A tryptophan on a β-strand stands out at this site on Mucin-1 from Actinomycetes, among other strand residues and several acidic loop residues. The target sequence may represent only one domain, and the binder is an antibody Fv.

Target: MRKIPTVFQRDPENRKRVLPSANPECQWVLDGEGVATRKYDGTCVLLDDEGTWWARREVRPGRERPPGYRPVMTDENTGKTMGWEPVDQSSYATCHVEAVARSSAWKPGTYELIGPKINGNPEGVEGHELVAHADAERFELPRDLDGLRTWILAHPRYEGVVWHHPDGRRAKLKHRDFI

Starting Fv: VH: EVQLVESGGGLVQPGGSLRLSCAASGFTFSKSYMNWVRQAPGKGLEWVGEIRSRKHGLTTHYAESVKGRFTISRDDSKNSLYLQMNSLKTEDTAVYYCARRKGPFSITTNEKERKEPWGQGTTVTVSS VL: DIVMTQTPLSLSVTPGQPASISCKSSQSLLQAFFFNYLNWVLQKPGQSPQRLIYEASKRDSGVPDRFSGSGSGTDFTLKISRVEAEDVGVYYCMQTLDLLTFGQGTKLEIK

Predicted starting complex, target first:
């Protein structure tokens, strides 16, 4: 699995920041293609067709994989493996039980698990919740670099934006890349 | 051992009917989406239809070429898939295979549940 | 429906030489959870189809390591590093994301 590319080119001298130029891989965003959705700051979980919940889990090189682990890919540069582990065996188990209890009907798909004990609660919610990625808040955004920079800096409460192309490509923009 | 065994093929005249069966073993049949695939003589593989699991409503979908003539059903207590073929045409002549598919959100660590075997097929010949 | 387009449709290879087959889908097969729902299937003469590769790049048990799959999203490739006589047959790419659809097949022959 490849990381989602950022709309602005990354600063090679300071990887925490971006340059005021477009990433060529994301030109389609500036061309007006794709749909923008809110990027939530939580952890990714998944409900499969069999009713099992999975949490995204990174495994470092040389470390044992957790029980029931389903690997997706290994990054050539870092040697880290990304995959899925059953949520009830993860560090998110208690948070997930609370979030699941908020509804009686869940559809298979990917969700963001957010709440008080997840990443310091950047979403500012009172309890643990599951936000379906398919239902993520949509934005109508400028399609030029200056407009995007201005917009994201004006909205410090959002972690960022993800664009979804109909052909499966994705692109992202994060608030912290501009501060 | 994960297996699919097709049966019920034979020679039939145009306009006739035939019922195919597929016996499954070695995996959780009731959780699988089940499919019929056919291959006409000298041609490639062609999808015929699908029936989803009971959890997903036992919904069916058919290739346009067979809609209204073919009906897929399943009996989870017998681990069996069926294809009722009515109003048969000469272009329905083919070897028929059953095949299992997992839904797009199906994740499992169980090696048996990841297997997608092919059976030997059963031959249907529609000729006058 | 997801349309699968396979090239070439026919391939004649000297034993020991590499072979490569391309498959393109009309929609991304990289859905849900970063898996590619793309299989490669071989049908040897007179036999039923058999799966070689699943999830675009993972070999089934018993498949020789000279077979490799690559690609993601809409573009996929099956490579045979050194073709052997037993590799003859018709190769199909097959998507499993939304129903089942197949490429036209690539007939591999030894010349």
């Amino acid at each position: 699995m490849r990381k989602i590319p950022t709309v602005f080119q990354r600063d090679p001298e300071n990887r925490k920041r971006v340059l005021p130029s477009a990433n060529p891989e994301c030109q389609w965003v500036l061309d007006g293609e794709g749909v923008a959705t809110r990027k939530y700051d939580g952890t990714c979980v998944l409900l499969d067709d069999e009713g099992t919940w999975w949490a995204r889990r990174e495994v470092r090189p040389g470390r044992e994989r957790p029980p029931g682990y389903r690997p997706v890919m290994t990054d050539e540069n870092t040697g880290k493996t990304m995959g899925w582990e059953p949520v009830d065996q993860s560090s998110y188990a208690t948070c997930h039980v609370e979030a699941v209890a908020r509804s009686s009907a869940w559809k298979p798909g990917t969700y963001e698990l957010i709440g008080p004990k997840i990443n310091g609660n950047p979403e500012g919610v009172e309890g643990h919740e599951l936000v379906a990625h398919a239902d993520a808040e949509r934005f109508e955004l400028p399609r030029d670099l200056d407009g995007l920079r201005t917009w994201i800096l004006a909205h410090p409460r959002y972690e960022g934006v993800v664009w979804h192309h109909p052909d499966g490509r994705r692109a992202k923009l994060k608030h912290r890349d501009f501060i | 051992e994960v297996q699919l065994v097709e049966s019920g093929g034979g020679l039939v005249q145009p306009g006739g009917s035939l019922r195919l069966s597929c016996a499954a073993s070695g995996f959780t049949f009731s959780k699988s989406y089940m499919n019929w695939v056919r291959q006409a003589p000298g041609k490639g593989l062609e999808w015929v239809g699908e029936i989803r699991s009971r959890k997903h409503g036992l919904t069916t979908h058919y290739a346009e070429s067979v809609k209204g003539r073919f009906t897929i059903s399943r009996d989870d207590s017998k681990n069996s898939l069926y294809l009722q073929m009515n109003s048969l045409k000469t272009e329905d002549t083919a070897v028929y295979y059953c095949a299992r598919r997992k839904g797009p959100f199906s994740i499992t660590t169980n090696e048996k549940e990841r297997k997608e075997p092919w059976g030997q097929g059963t031959t249907v010949t529609v000729s006058s | 429906d997801i349309v699968m387009t396979q090239t070439p449709l026919s391939l004649s290879v000297t034993p020991g030489q590499p072979a490569s087959i391309s498959c393109k889908s009309s929609q991304s097969l990289l859905q849900a959870f970063f898996f590619n729902y793309l299989n490669w299937v071989l049908q040897k003469p007179g036999q039923s189809p058999q799966r070689l590769i699943y999830e675009a790049s993972k070999r089934d048990s018993g498949v020789p390591d000279r077979f490799s799959g690559s690609g993601s999203g809409t573009d996929f490739t099956l490579k045979i590093s050194r073709v052997e006589a037993e590799d003859v047959g018709v190769y199909y790419c097959m998507q499993t994301l939304d129903l089942l659809t197949f490429g036209q097949g690539t007939k591999l022959e030894i010349k």

Nothing here is measured in a lab: the structures are computed, and each effect is judged from the modelled interface. Numbering runs sequentially along each chain rather than by an antibody scheme. Binder residues are labelled heavy or light, and all others belong to the target. Each candidate is built on and compared with the baseline, the best design so far.

## Candidate 1

Light A32→E is predicted to boost binding. The starting Fv has no reliable placement on the target, whereas this one docks with the new glutamate in a salt bridge to R170. Charge pairing plausibly helps position CDR-L1, and the mutation enters the baseline.

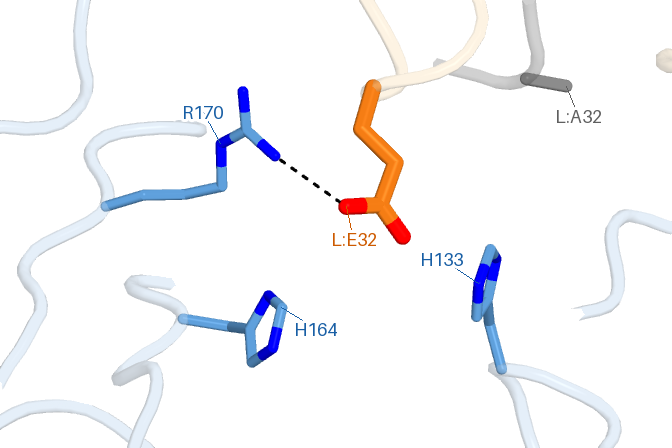
Light A32→E near target H133, H164 and R170, with the old binder laid onto the new pose, the old side chain gray, the new one orange and target residues blue. Throughout, dashed lines are the polar contacts of just the one model drawn; only those that persist from model to model count as bonds in the text.

## Candidate 2

With heavy F105→M and heavy S106→Y in CDR-H3, predicted affinity rises. Methionine keeps the backbone-to-backbone hydrogen bond with D49 and the contact with P108, trading L46 and G109 for packing against D49. Tyrosine gives up serine's backbone bond to D49 and rests against E50.

Nearby, heavy K31 gains a salt bridge with E50 and heavy H56 leaves P108 to hydrogen-bond with D49, while heavy I107 loses W84. Fuller engagement of the acidic loop may explain the gain. Both mutations are carried forward.

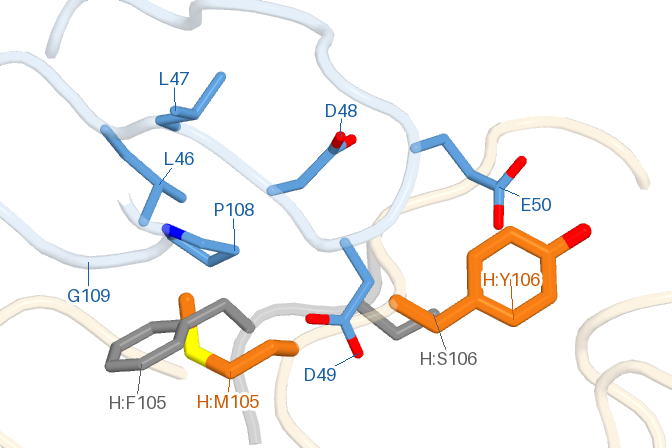
Heavy F105→M and S106→Y beside target L46, D49, E50, P108 and G109.

## Candidate 3

Heavy Y106→S with light E32→S is predicted to diminish binding sharply, so the baseline stands. Heavy S106 only grazes D49 and E50, and both the heavy K31 salt bridge and the heavy H56 hydrogen bond disappear. Light position 32 merely brushes T110 before and after. The contacts suggest that a large side chain at heavy 106 supports its neighbours, although either mutation could contribute.

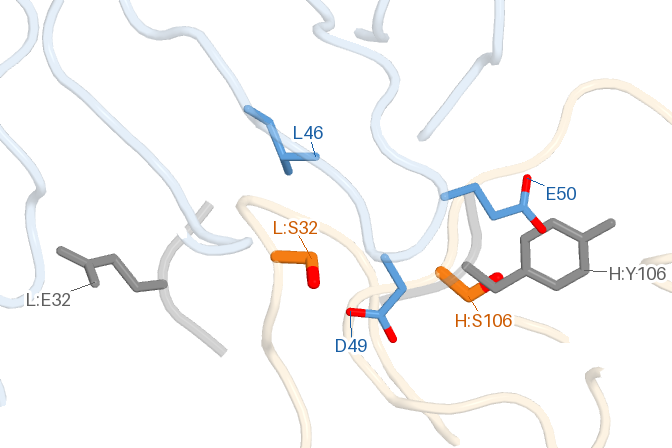
Light E32→S and heavy Y106→S with target L46, D49 and E50, the old binder laid onto the new pose.

## Candidate 4

Predicted affinity rises with heavy K112→N and light Q31→G, and both join the baseline. Neither position holds a steady target contact before or after. Heavy R114 is no longer close to the like-charged R70, and glycine may let CDR-L1 bend more easily, but direct contacts do not explain the gain.

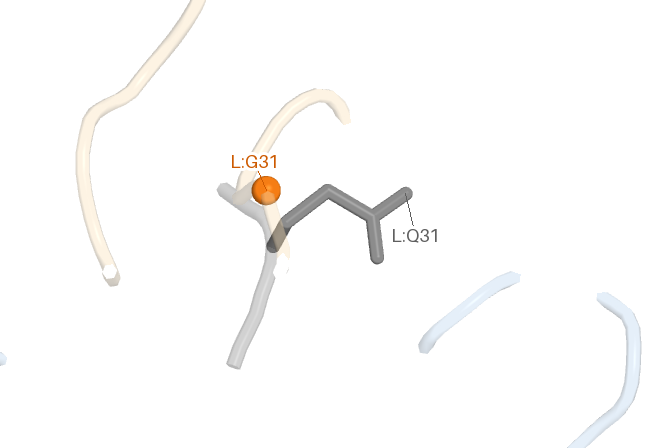
Light Q31→G, with no target residue near enough to draw.

## Candidate 5

Light F33→I and light F34→Y together lower predicted affinity and are dropped. Light F33 spans L46, D48, G109 and T110. Isoleucine reaches only L46, though the backbone bond to W84 survives. Tyrosine retains M1 and W84 and adds a hydrogen bond to R170, while light E32 loses the G109 packing and a T110 hydrogen bond that it has in the baseline. Losing the broad ring at light 33 probably outweighs the new bond.

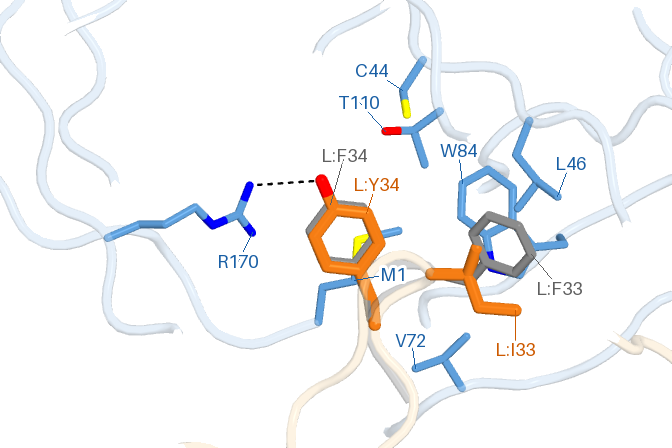
Light F33→I and F34→Y among target M1, L46, W84, T110 and R170.

## Candidate 6

Heavy Y106→R plus heavy I107→V leaves predicted affinity about level, and neither is kept. Arginine still lies against E50 and adds a salt bridge, while heavy K31 loses its packing there, so the changes may offset each other. Valine meets the same L46, D48, W54 and R70 as isoleucine, suggesting that a smaller hydrophobic group suffices.

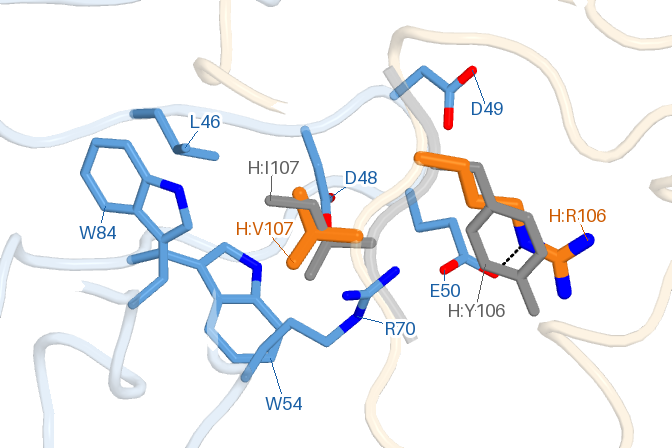
Heavy Y106→R and I107→V against target L46, D48, E50, W54 and R70.

## Candidate 7

After heavy K31→A and light K58→F, predicted binding is essentially unchanged, and the baseline holds. Alanine forfeits the salt bridge with E50. Phenylalanine replaces lysine's hydrogen bonds to the P71 and V72 backbone with packing, and removes a positive charge near R70. Either a loss and a gain cancel, or neither lysine matters much.

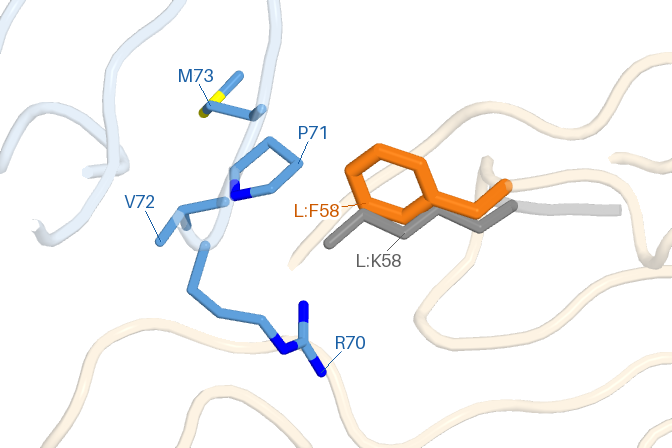
Light K58→F beside target R70, P71, V72 and M73.

## Candidate 8

Pairing light F33→I with light K58→D is predicted to diminish binding, and the pair is set aside. Isoleucine again loses D48, G109 and T110, and light E32 slips off G109. The short aspartate makes none of lysine's bonds to the target backbone. The echo of candidate 5 points toward the missing ring, though light F33→I is not tested alone.

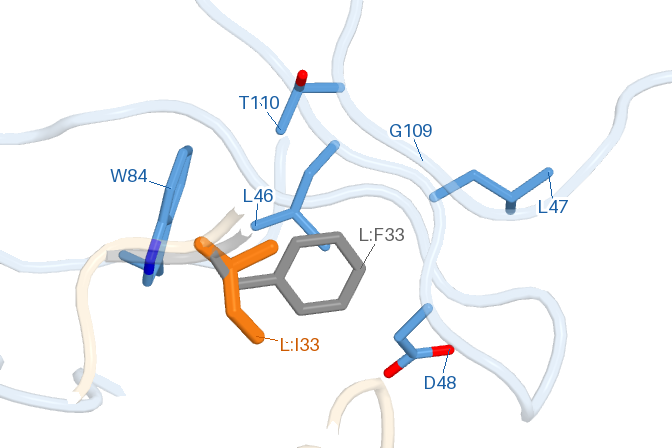
Light F33→I among target L46, D48, W84, G109 and T110.

## Candidate 9

With heavy K55→N and light F35→Q, predicted affinity falls steeply, and both are discarded. In the baseline, heavy K55 hydrogen-bonds to the D49 backbone and light F35 lies against R70, V72 and W84. The mutant cannot be placed reliably, so its contacts are unknown. Polar glutamine is probably a poor substitute for a ring against valine and tryptophan.

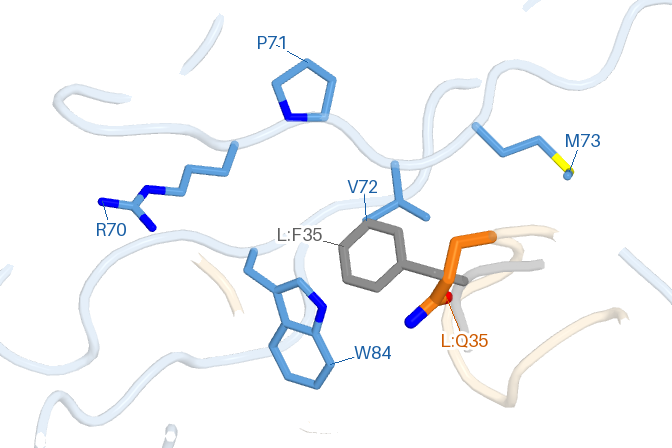
Light F35→Q near target R70, V72 and W84.

## Candidate 10

Heavy K55→T makes no clear difference to predicted binding and is not adopted. Threonine loses the hydrogen bond to the D49 backbone and finds no replacement. That bond thus seems dispensable, which makes light F35→Q the likelier cause of the fall in candidate 9.

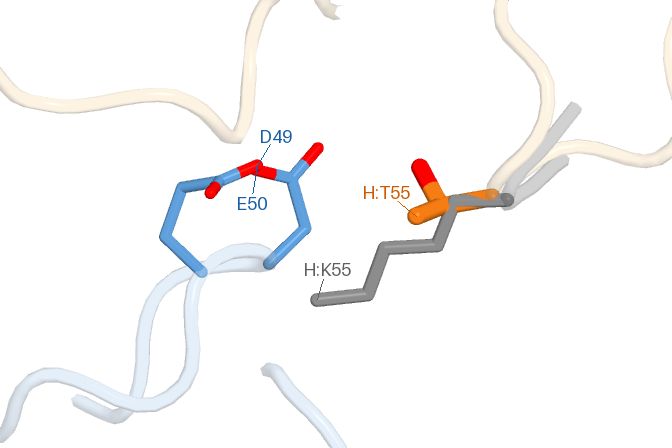
Heavy K55→T beside target D49 and E50.

## Candidate 11

Heavy I107→K with light S28→K is predicted to diminish binding greatly, leaving the baseline in place. Heavy I107 sits against L46, D48, W54 and R70, while light S28 shares a backbone hydrogen bond with D167 and touches G168. With the lysines, no dependable docking emerges. A positive charge probably suits neither the hydrophobic patch nor neighbouring R70, and a long side chain may also fit poorly by G168.

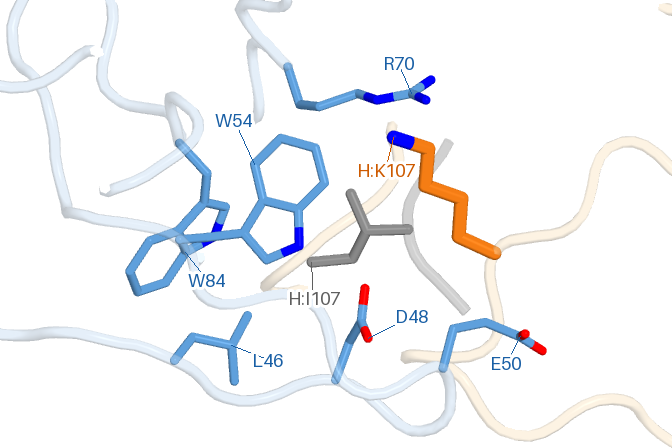
Heavy I107→K among target L46, D48, W54, R70 and W84.

## Candidate 12

Heavy I107→L and light E32→I hold predicted affinity roughly steady, and neither is retained. Leucine keeps L46 and W54, exchanges D48 for W84, and meets R70 through a backbone hydrogen bond. At light 32, isoleucine only skims G109 and T110, losing glutamate's hydrogen bonds to T110. Those bonds appear nonessential, unless the leucine compensates.

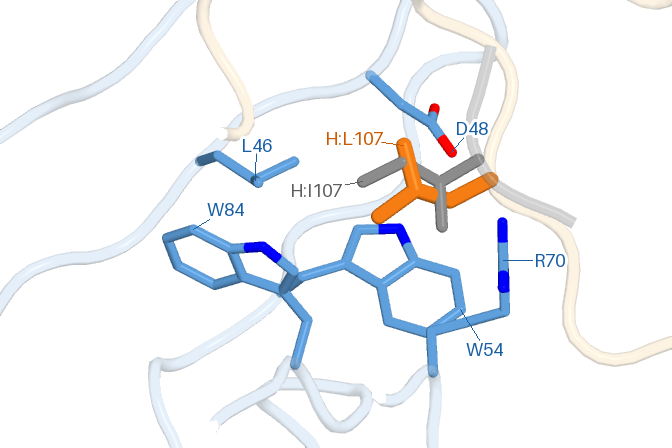
Heavy I107→L with target L46, D48, W54, R70 and W84.

## Candidate 13

Combining heavy Y106→R with heavy I107→L has little effect on predicted binding, so the baseline stays. Arginine again forms a salt bridge with E50 as heavy K31 loses its packing there. Leucine covers L46, W54 and W84 but leaves D48 and R70. The patch seems to accept several aliphatic shapes.

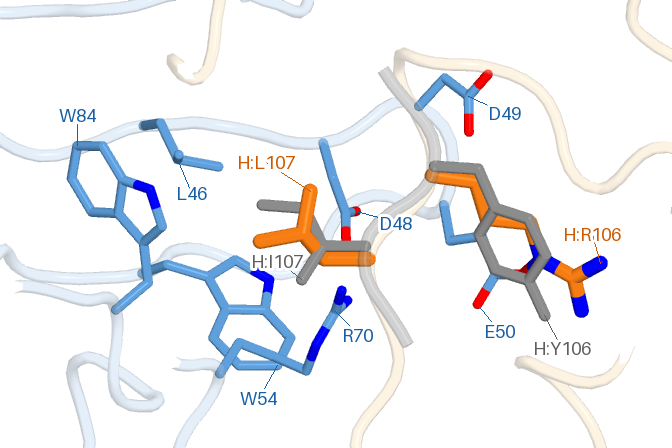
Heavy Y106→R and I107→L near target L46, E50, W54 and W84.

## Candidate 14

With light E32→N and light F35→Y, predicted affinity falls, and the pair is dropped. Asparagine loses G109 and the T110 hydrogen bonds. Tyrosine keeps phenylalanine's partners, adding P71 and a bond to the R70 backbone, while heavy I107 loses D48. Since candidate 12 sheds the same T110 bonds without a clear cost, the contacts leave this fall unexplained.

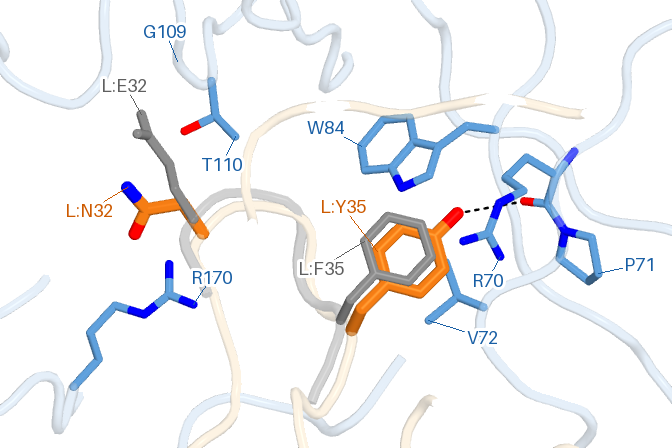
Light E32→N and F35→Y with target R70, P71, V72, W84, G109 and T110.

## Candidate 15

Heavy T108→V and light S28→Y bring a large fall in predicted affinity and are not kept. Valine preserves threonine's backbone bond to R70, though neighbouring CDR-H3 contacts shift. Tyrosine leans on R169, abandoning G168 and the backbone bond with D167. Together with candidate 11, this suggests that light 28 needs to stay small, although neither candidate isolates it.

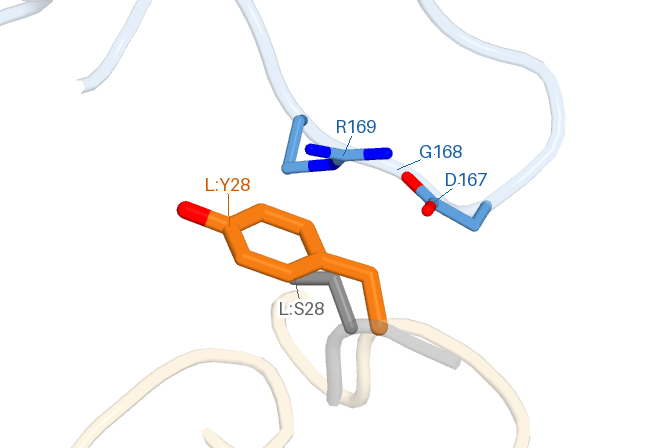
Light S28→Y beside target D167, G168 and R169.

## What the predictions favor

The best design is candidate 4, carrying heavy F105→M, S106→Y and K112→N with light Q31→G and A32→E. Its predicted binding is far better than that of the starting Fv, and its interface is modelled with moderate confidence.

Final Fv: VH: EVQLVESGGGLVQPGGSLRLSCAASGFTFSKSYMNWVRQAPGKGLEWVGEIRSRKHGLTTHYAESVKGRFTISRDDSKNSLYLQMNSLKTEDTAVYYCARRKGPMYITTNENERKEPWGQGTTVTVSS VL: DIVMTQTPLSLSVTPGQPASISCKSSQSLLGEFFFNYLNWVLQKPGQSPQRLIYEASKRDSGVPDRFSGSGSGTDFTLKISRVEAEDVGVYYCMQTLDLLTFGQGTKLEIK

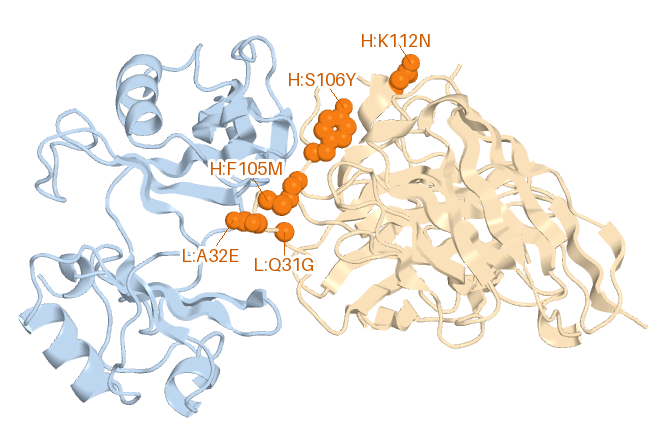
The whole final complex, with the target pale blue, the binder pale orange and side chains that differ from the start as orange spheres.

The predictions favor an interface carried by CDR-L1 and CDR-H3. Phenylalanines at light 33 to 35 cover the surface around L46, V72 and W84, and a small residue at light 28 pairs its backbone with D167. Glutamate beats alanine at light 32, though isoleucine also appears tolerated. Heavy 107 suits isoleucine, valine or leucine against L46 and W54. At the acidic D49–E50 loop, the models favor methionine at heavy 105 alongside a large residue, tyrosine or arginine, at heavy 106.

The lysines at heavy 31, heavy 55 and light 58 look more replaceable. The changes to avoid, all inferred from paired mutations, are removing the ring at light 33 or 35, enlarging light 28, shrinking heavy 106 to serine, and placing a positive charge at heavy 107.